# Nanobody changes at a cupin surface

The starting design was a 112-residue nanobody that sat on a patch made mostly of loops in its target, a cupin from the Terrabacteria group. Every structure and binding effect described here was predicted by computation, not measured.

Target sequence: MNMLPASLVEIGASFAQTYQPVLDFHGWKVAMLRHFDVVAPETFYRVERHWNTNEVFILSAGQADLIICEGDAKPTTAHVFPMQLNVAYNIQQSVWHHVVMSPDAHIILFERSETSLETTDYAELPADVVTRIKAQFTVKLSVG

Starting nanobody: EVQLVESGGGLVQAGGSLRLSCVASGITGGLKRMAWYRQPPGNERDWVATILDDKPYYADSVKGRFTVSRDNAKNTLYLQMNSLEPEDTATYYCWDDDREIWGQGTLVTVSS

Structure prediction before any mutation:
């Protein structure tokens, strides 16, 4: 790889199996999201929302299902959407959501830099709801 | 305040075994999802294994060689590492996903 001066071009990359921010500029972060336990189909049990940011997801490899829930104080009706490669999904702030990913999947993610536990809510879903949502996944379940 | 303290790291020959422990203290709620990550020298911290409601999950690179378990009475997470390879050399960190807290890490060195 050619070395570029960081003052001219900041380069961010990650191949780690996790959520990894790689660039942070003007109040936005770019992150690489790869398969790990949090986004594995078999471990799904809750959804999250962020008060202070949208999240943009772009699937660049593999397979992923986006879970979007209606509702305000609590998630209600859940929708499962198979993501298409190289399509940008702009999840609106405060919308209940989650994503599940195949082992080879890669998502490029954008969100506000200040996103934290203090600005994020989680909602555990009832076991019967989780079962019905999992039945709709198109991502292949791993053998555990 | 919850704190995670790892132990059990050290120097081991390739093919050998080690057992890591992570003791969680200051628990005021349940422990639902806990995980092991590792950071090889000069590299990124990478996911290794998770236990969620007593079900284990593993990264492909360690599947079949590593076993994660938990003793809920002792608030202790374990990582049994068998058939160690030099590529497993890293600082191993315990992670409490519910509270987003890291331990301080324990160094594992696998010599060829």
């Amino acid at each position: 790889m050619n070395m570029l001066p960081a003052s001219l071009v900041e380069i961010g990359a990650s191949f780690a199996q996790t959520y990894q921010p790689v660039l942070d500029f003007h109040g936005w972060k770019v992150a690489m999201l790869r398969h790990f336990d949090v986004v594995a189909p078999e471990t799904f049990y809750r959804v999250e929302r962020h008060w202070n940011t949208n999240e943009v997801f772009i699937l660049s490899a593999g397979q992923a299902d986006l879970i979007i829930c209606e509702g305000d104080a609590k998630p209600t009706t859940a929708h499962v959407f198979p993501m298409q490669l190289n399509v940008a999904y702009n999840i609106q702030q405060s919308v209940w959501h989650h994503v599940v990913m195949s082992p080879d999947a890669h998502i490029i993610l954008f969100e506000r830099s200040e996103t934290s536990l203090e600005t994020t809510d989680y909602a555990e879903l009832p076991a019967d709801v989780v079962t019905r949502i999992k039945a709709q996944f198109t991502v292949k379940l791993s053998v555990g | 305040e919850v704190q995670l303290v790892e132990s059990g790291g050290g120097l081991v020959q390739a093919g050998g075994s080690l057992r890591l422990s992570c003791v969680a203290s200051g628990i005021t709620g349940g422990l639902k999802r806990m995980a092991w990550y590792r950071q090889p020298p000069g590299n990124e911290r990478d996911w290794v294994a998770t236990i969620l409601d007593d079900k284990p999950y593993y990264a492909d690179s360690v599947k079949g060689r590593f076993t994660v378990s938990r003793d809920n009475a002792k608030n202790t997470l374990y990582l049994q590492m068998n058939s160690l390879e030099p590529e497993d050399t890293a600082t191993y960190y315990c992670w409490d996903d519910d509270r987003e807290i890291w331990g301080q890490g324990t160094l594992v060195t696998v010599s060829s």

From CDR1, K32 lay against target Y45, and R33 formed a salt bridge with target D37. From CDR2, T50 hydrogen-bonded to the same aspartate, while L52 and Y57 together covered target E42, T43 and Y45. In CDR3, D97 paired with target R46 and E100 touched target L117. The framework also took part, with W47 against target F36 and D37, and E44 and D46 along target S14, A16 and Q17.

Each mutant was made from and compared with the reference, meaning the best design up to that point. All changes were in the nanobody.

1. K32->L replaced the CDR1 lysine that rested on target Y45. The result was a predicted loss. The mutant had no reliable placement on the target, so contacts could not explain it, although a shorter, uncharged side chain may have suited this spot less well.

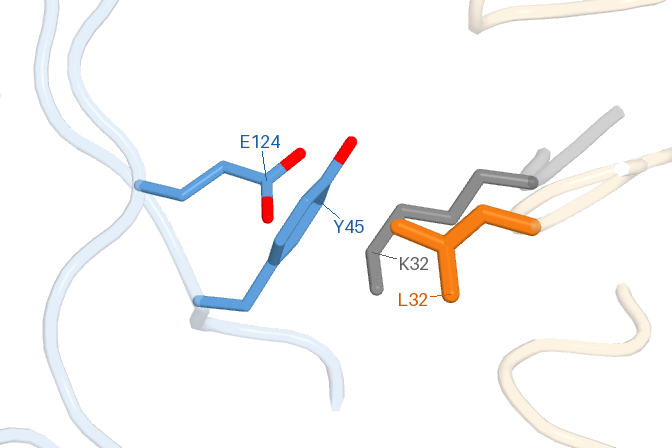
K32->L near target Y45 and E124, with the old side chain in gray, the new one in orange and target residues in blue. Only one of the repeated predictions is pictured each time, with dashes for its possible hydrogen bonds; only those that persist from model to model count as bonds in the text.

2. R33->L, D97->I and E100->Q neutralized residues that had met target D37 and V38, R46, and L117, respectively. Together they gave a predicted loss, and the binding position became uncertain. Giving up the salt bridges to target D37 and R46 was a plausible cause, but the changes were not separated.

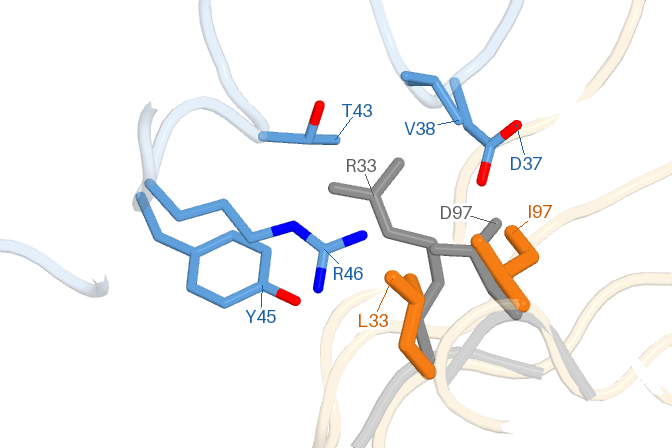
R33->L and D97->I, laid onto the reference pose beside target D37, V38 and R46.

3. L52->I, Y57->F and E100->D made conservative swaps at the CDR2 residues covering target E42, T43 and Y45 and at the CDR3 contact with target L117. A predicted loss followed. No dependable complex emerged to show whether the altered branching, the missing hydroxyl or the shorter acid mattered.

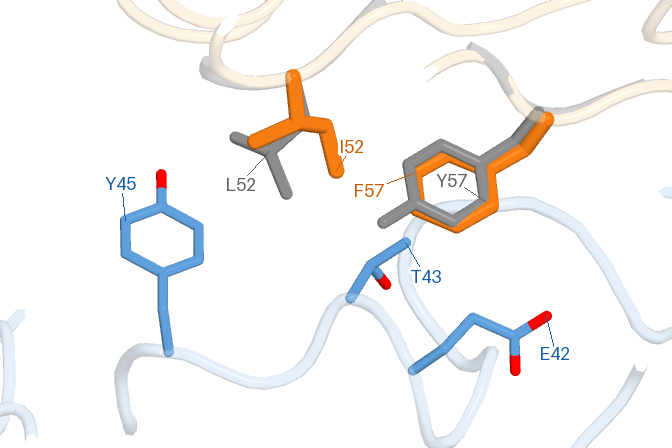
L52->I and Y57->F, laid onto the reference pose beside target E42, T43 and Y45.

4. L52->P, D53->G and D97->R altered the leucine on target T43 and Y45, a neighbor with no lasting contact, and the partner of target R46. This mutant showed a predicted loss and could not be placed with confidence. Proline and glycine may have reshaped CDR2, and the new arginine may have been repelled by target R46.

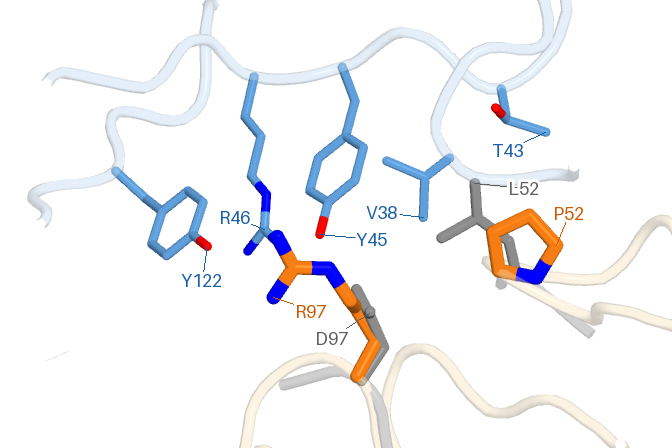
D97->R and L52->P, laid onto the reference pose beside target T43, Y45 and R46.

5. R33->W, Y57->L and E100->D replaced the arginine paired with target D37, the tyrosine on target E42 and T43, and the glutamate on target L117. The combination brought a predicted gain and replaced the starting design as the reference. Binder W33 hydrogen-bonded to target D37 and spread across V38, T43 and Y45. Binder L57 touched target E42 and V143, while D100 had no regular partner. Elsewhere, W47 reached target H35, K32 left target Y45, and E44 stopped packing against target S14. Tryptophan probably suited its site by combining a broad ring with a hydrogen-bond donor, though this mutant did not isolate its contribution.

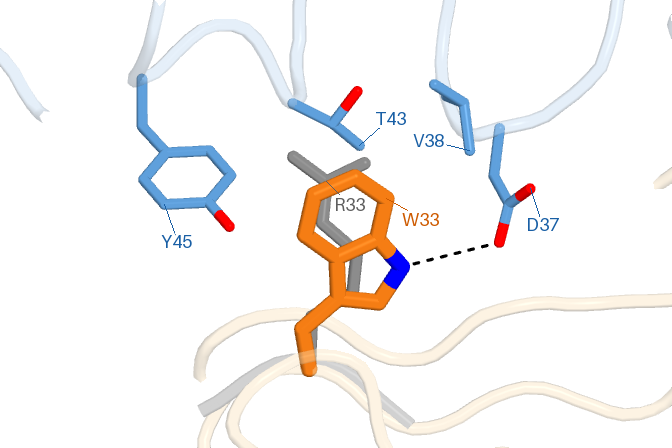
R33->W among target D37, V38, T43 and Y45, with the old binder laid onto the new pose.

6. L52->W and L57->I changed the CDR2 leucines, the first touching target T43 and the second target E42 and V143. The predicted loss was large, and no clear binding mode remained. Tryptophan may have been too bulky beside the short target helix, or isoleucine's branching may have fitted poorly.

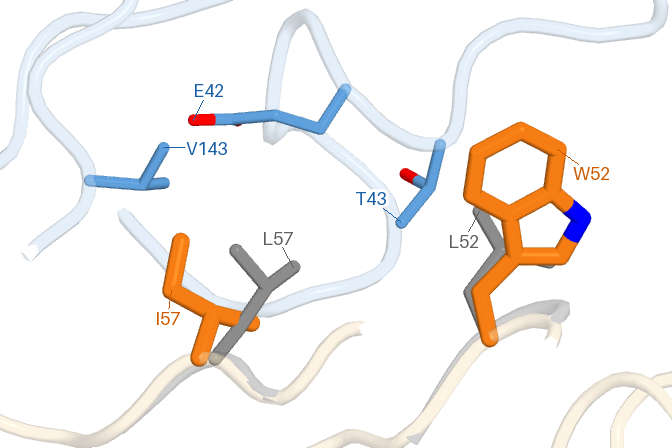
L52->W and L57->I, laid onto the reference pose beside target E42, T43 and V143.

7. W33->F changed only the ring that bonded to target D37 and covered V38, T43 and Y45. It caused a large predicted loss, with no trustworthy placement. Phenylalanine is smaller and cannot donate a hydrogen bond, which suggested that an aromatic ring alone was not enough here.

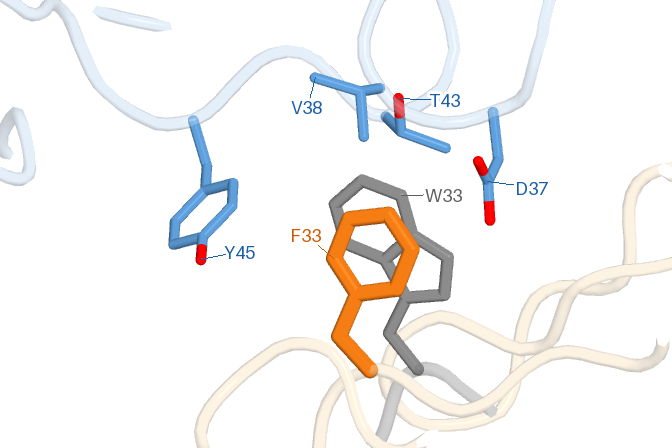
W33->F beside target D37, V38, T43 and Y45.

8. W33->V and D97->V replaced the same tryptophan and an aspartate that by then only grazed target Y45. Here too the predicted loss was large and the complex unresolved. Valine offers neither the reach nor the donor of tryptophan, a likely cause, although the change at 97 may have contributed.

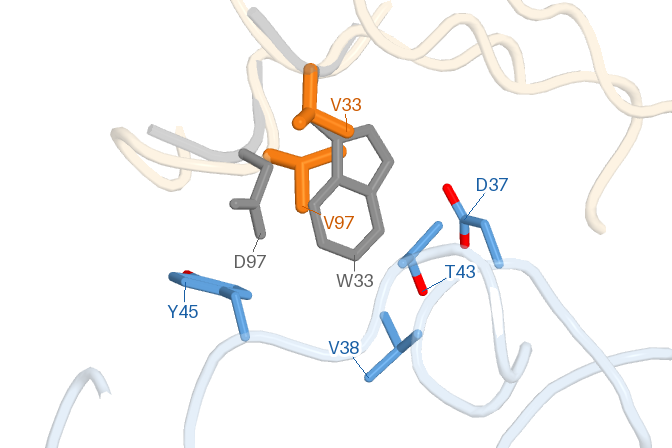
W33->V and D97->V, laid onto the reference pose beside target D37, V38, T43 and Y45.

9. L52->F and D97->S replaced the leucine on target T43 and the aspartate at the edge of target Y45. A predicted gain made this mutant the reference. Binder F52 lay against both target E42 and T43, whereas S97 made no persistent contact. The flat ring may have covered the helix more fully, but the gain belonged to the pair.

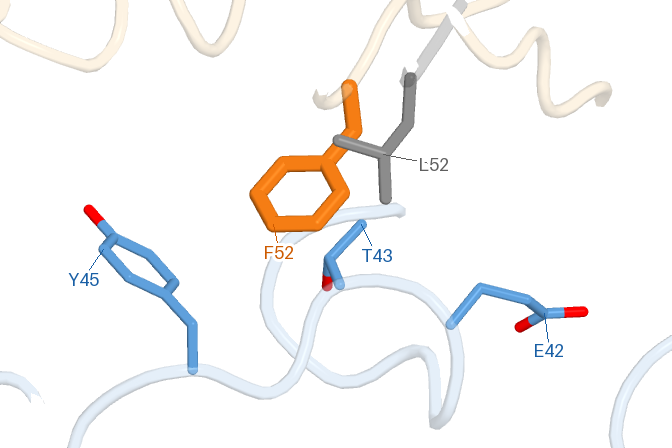
L52->F beside target E42, T43 and Y45.

10. T50->R exchanged the small CDR2 residue hydrogen-bonded to target D37 for a long, positive one. The outcome was a large predicted loss, without a credible pose. Although its charge complemented the aspartate, arginine probably could not fit where the threonine hydroxyl had been.

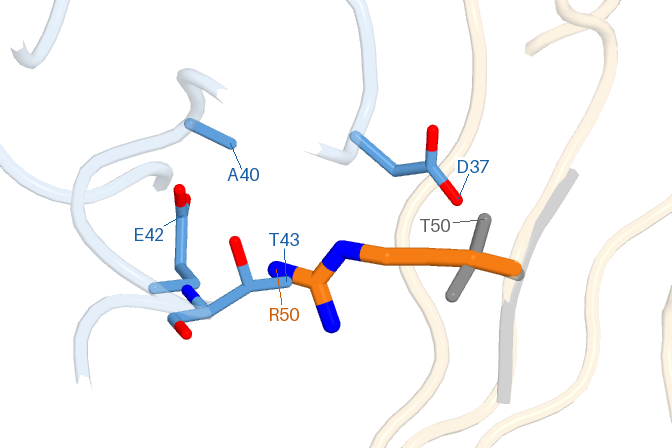
T50->R, laid onto the reference pose beside target D37, A40, E42 and T43.

11. W95->A and D98->E, both in CDR3, trimmed a ring that lay on target V38 and lengthened an acid that brushed target Y45. They yielded a predicted gain and were carried forward. Binder A95 had no stable target contact, but E98 packed against target Y45 and hydrogen-bonded to it, despite nearing the negative charge of target E124. Binder D100 also picked up target L117. Glutamate's reach may have helped, or removing the ring may have let CDR3 settle differently.

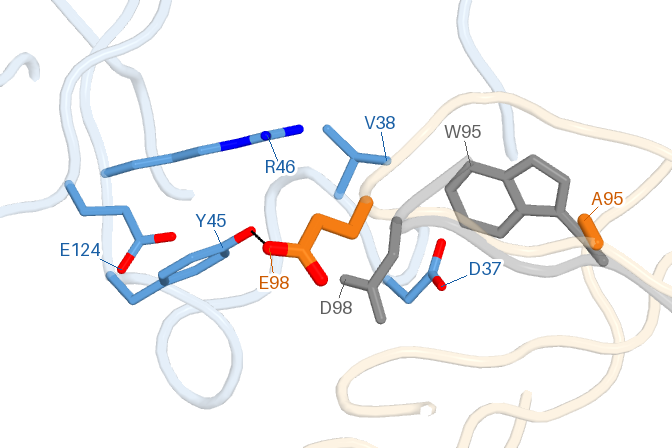
W95->A and D98->E near target V38, Y45 and E124.

12. W33->Y put a phenol in place of the indole that bonded to target D37 and spanned V38, T43 and Y45. This produced a predicted loss. Binder Y33 still touched target D37 and V38, but it hydrogen-bonded to T43 instead and no longer covered Y45. Among other shifts, E98 gained a salt bridge with target R46 and D100 left target L117. The new polar contacts apparently did not make up for tryptophan's fit.

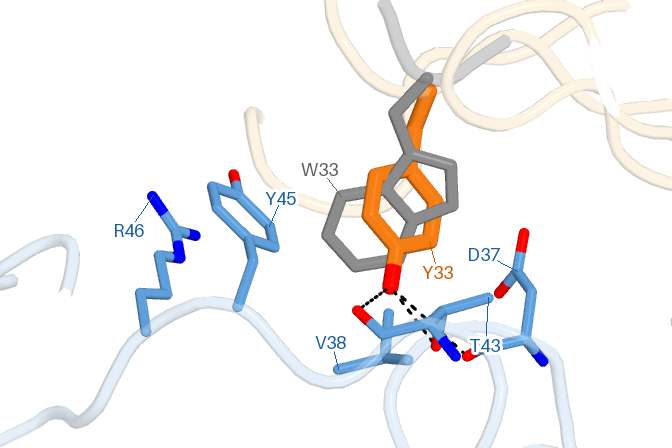
W33->Y beside target D37, V38, T43, Y45 and R46.

13. F52->I and L57->F moved the aromatic ring within CDR2, where F52 by then covered target T43 and Y45 and L57 touched target E42. A large predicted loss resulted. Binder F57 reached target E42 and T43, but I52 kept only T43. Binder K32 also lost target Y45, which it had regained in the reference, D46 lost target A16, and W47 lost a backbone hydrogen bond to target Q17. The swap seemed to disturb the fit well beyond CDR2.

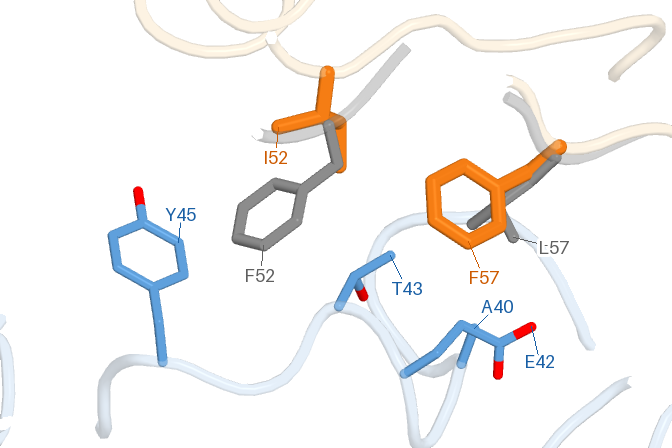
F52->I and L57->F beside target A40, E42, T43 and Y45.

14. F52->L restored the starting residue in place of the ring on target T43 and Y45. On its own, this gave a large predicted loss. Leucine held only target T43, and binder D46 again came away from target A16. The mutant isolated the value of phenylalanine, which probably lay in spanning the helix and the nearby tyrosine.

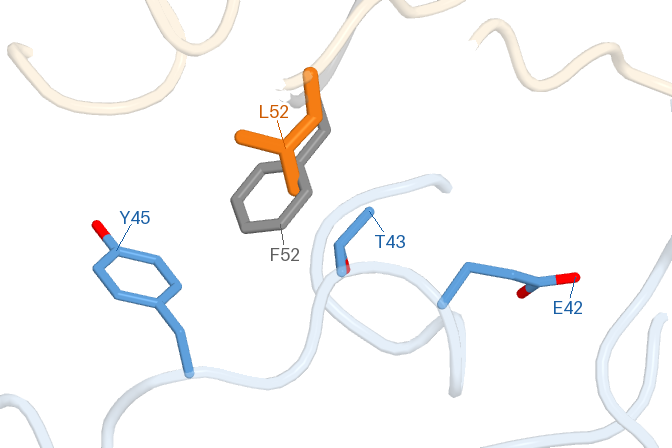
F52->L beside target E42, T43 and Y45.

15. S97->K replaced a CDR3 serine that had come to hydrogen-bond with target D37. The change was kept for its predicted gain. Binder K97 only skimmed target F36, D37, V38 and R46, while framework Y37 newly packed against target D37. These light contacts did not clearly explain the result, though attraction to the aspartate or a small shift in seating may have contributed.

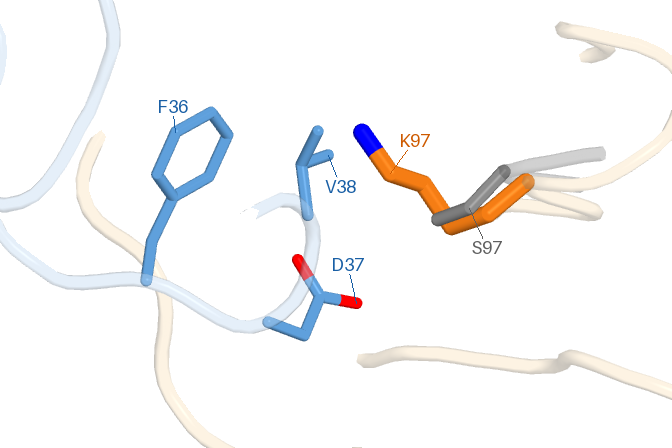
S97->K beside target F36, D37 and V38.

Mutant 15 was the best design overall, with a confidently modelled interface and a large predicted gain over the start. It carried R33->W, L52->F, Y57->L, W95->A, D97->K, D98->E and E100->D.

Final nanobody: EVQLVESGGGLVQAGGSLRLSCVASGITGGLKWMAWYRQPPGNERDWVATIFDDKPLYADSVKGRFTVSRDNAKNTLYLQMNSLEPEDTATYYCADKERDIWGQGTLVTVSS

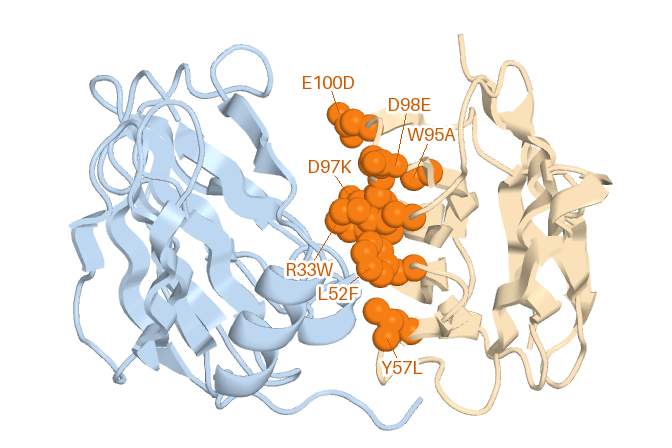
The final complex, with the target in pale blue, the binder in pale orange and side chains that differ from the start as orange spheres.

The predictions favored a binder that surrounded target D37 with neutral hydrogen-bond donors, here W33, T50 and framework Y37, and covered target V38, T43 and Y45 with aromatic rings. Single changes supported tryptophan at 33 over tyrosine and especially phenylalanine, phenylalanine at 52 over leucine, and compact threonine at 50 over arginine. They also supported lysine over leucine at 32 and over serine at 97. Binder L57, A95, E98 and D100 arrived only in combinations, so their individual worth remained uncertain. Framework E44, D46 and W47 held the target around A16, Q17 and F36, but were never varied.

The predictions argued against shrinking the rings at binder positions 33 and 52, removing the donor at 33, or forcing a long side chain into 50 for the sake of charge. Less directly, they also disfavored isoleucine, proline and tryptophan at 52, each of which appeared only in combinations with a predicted loss.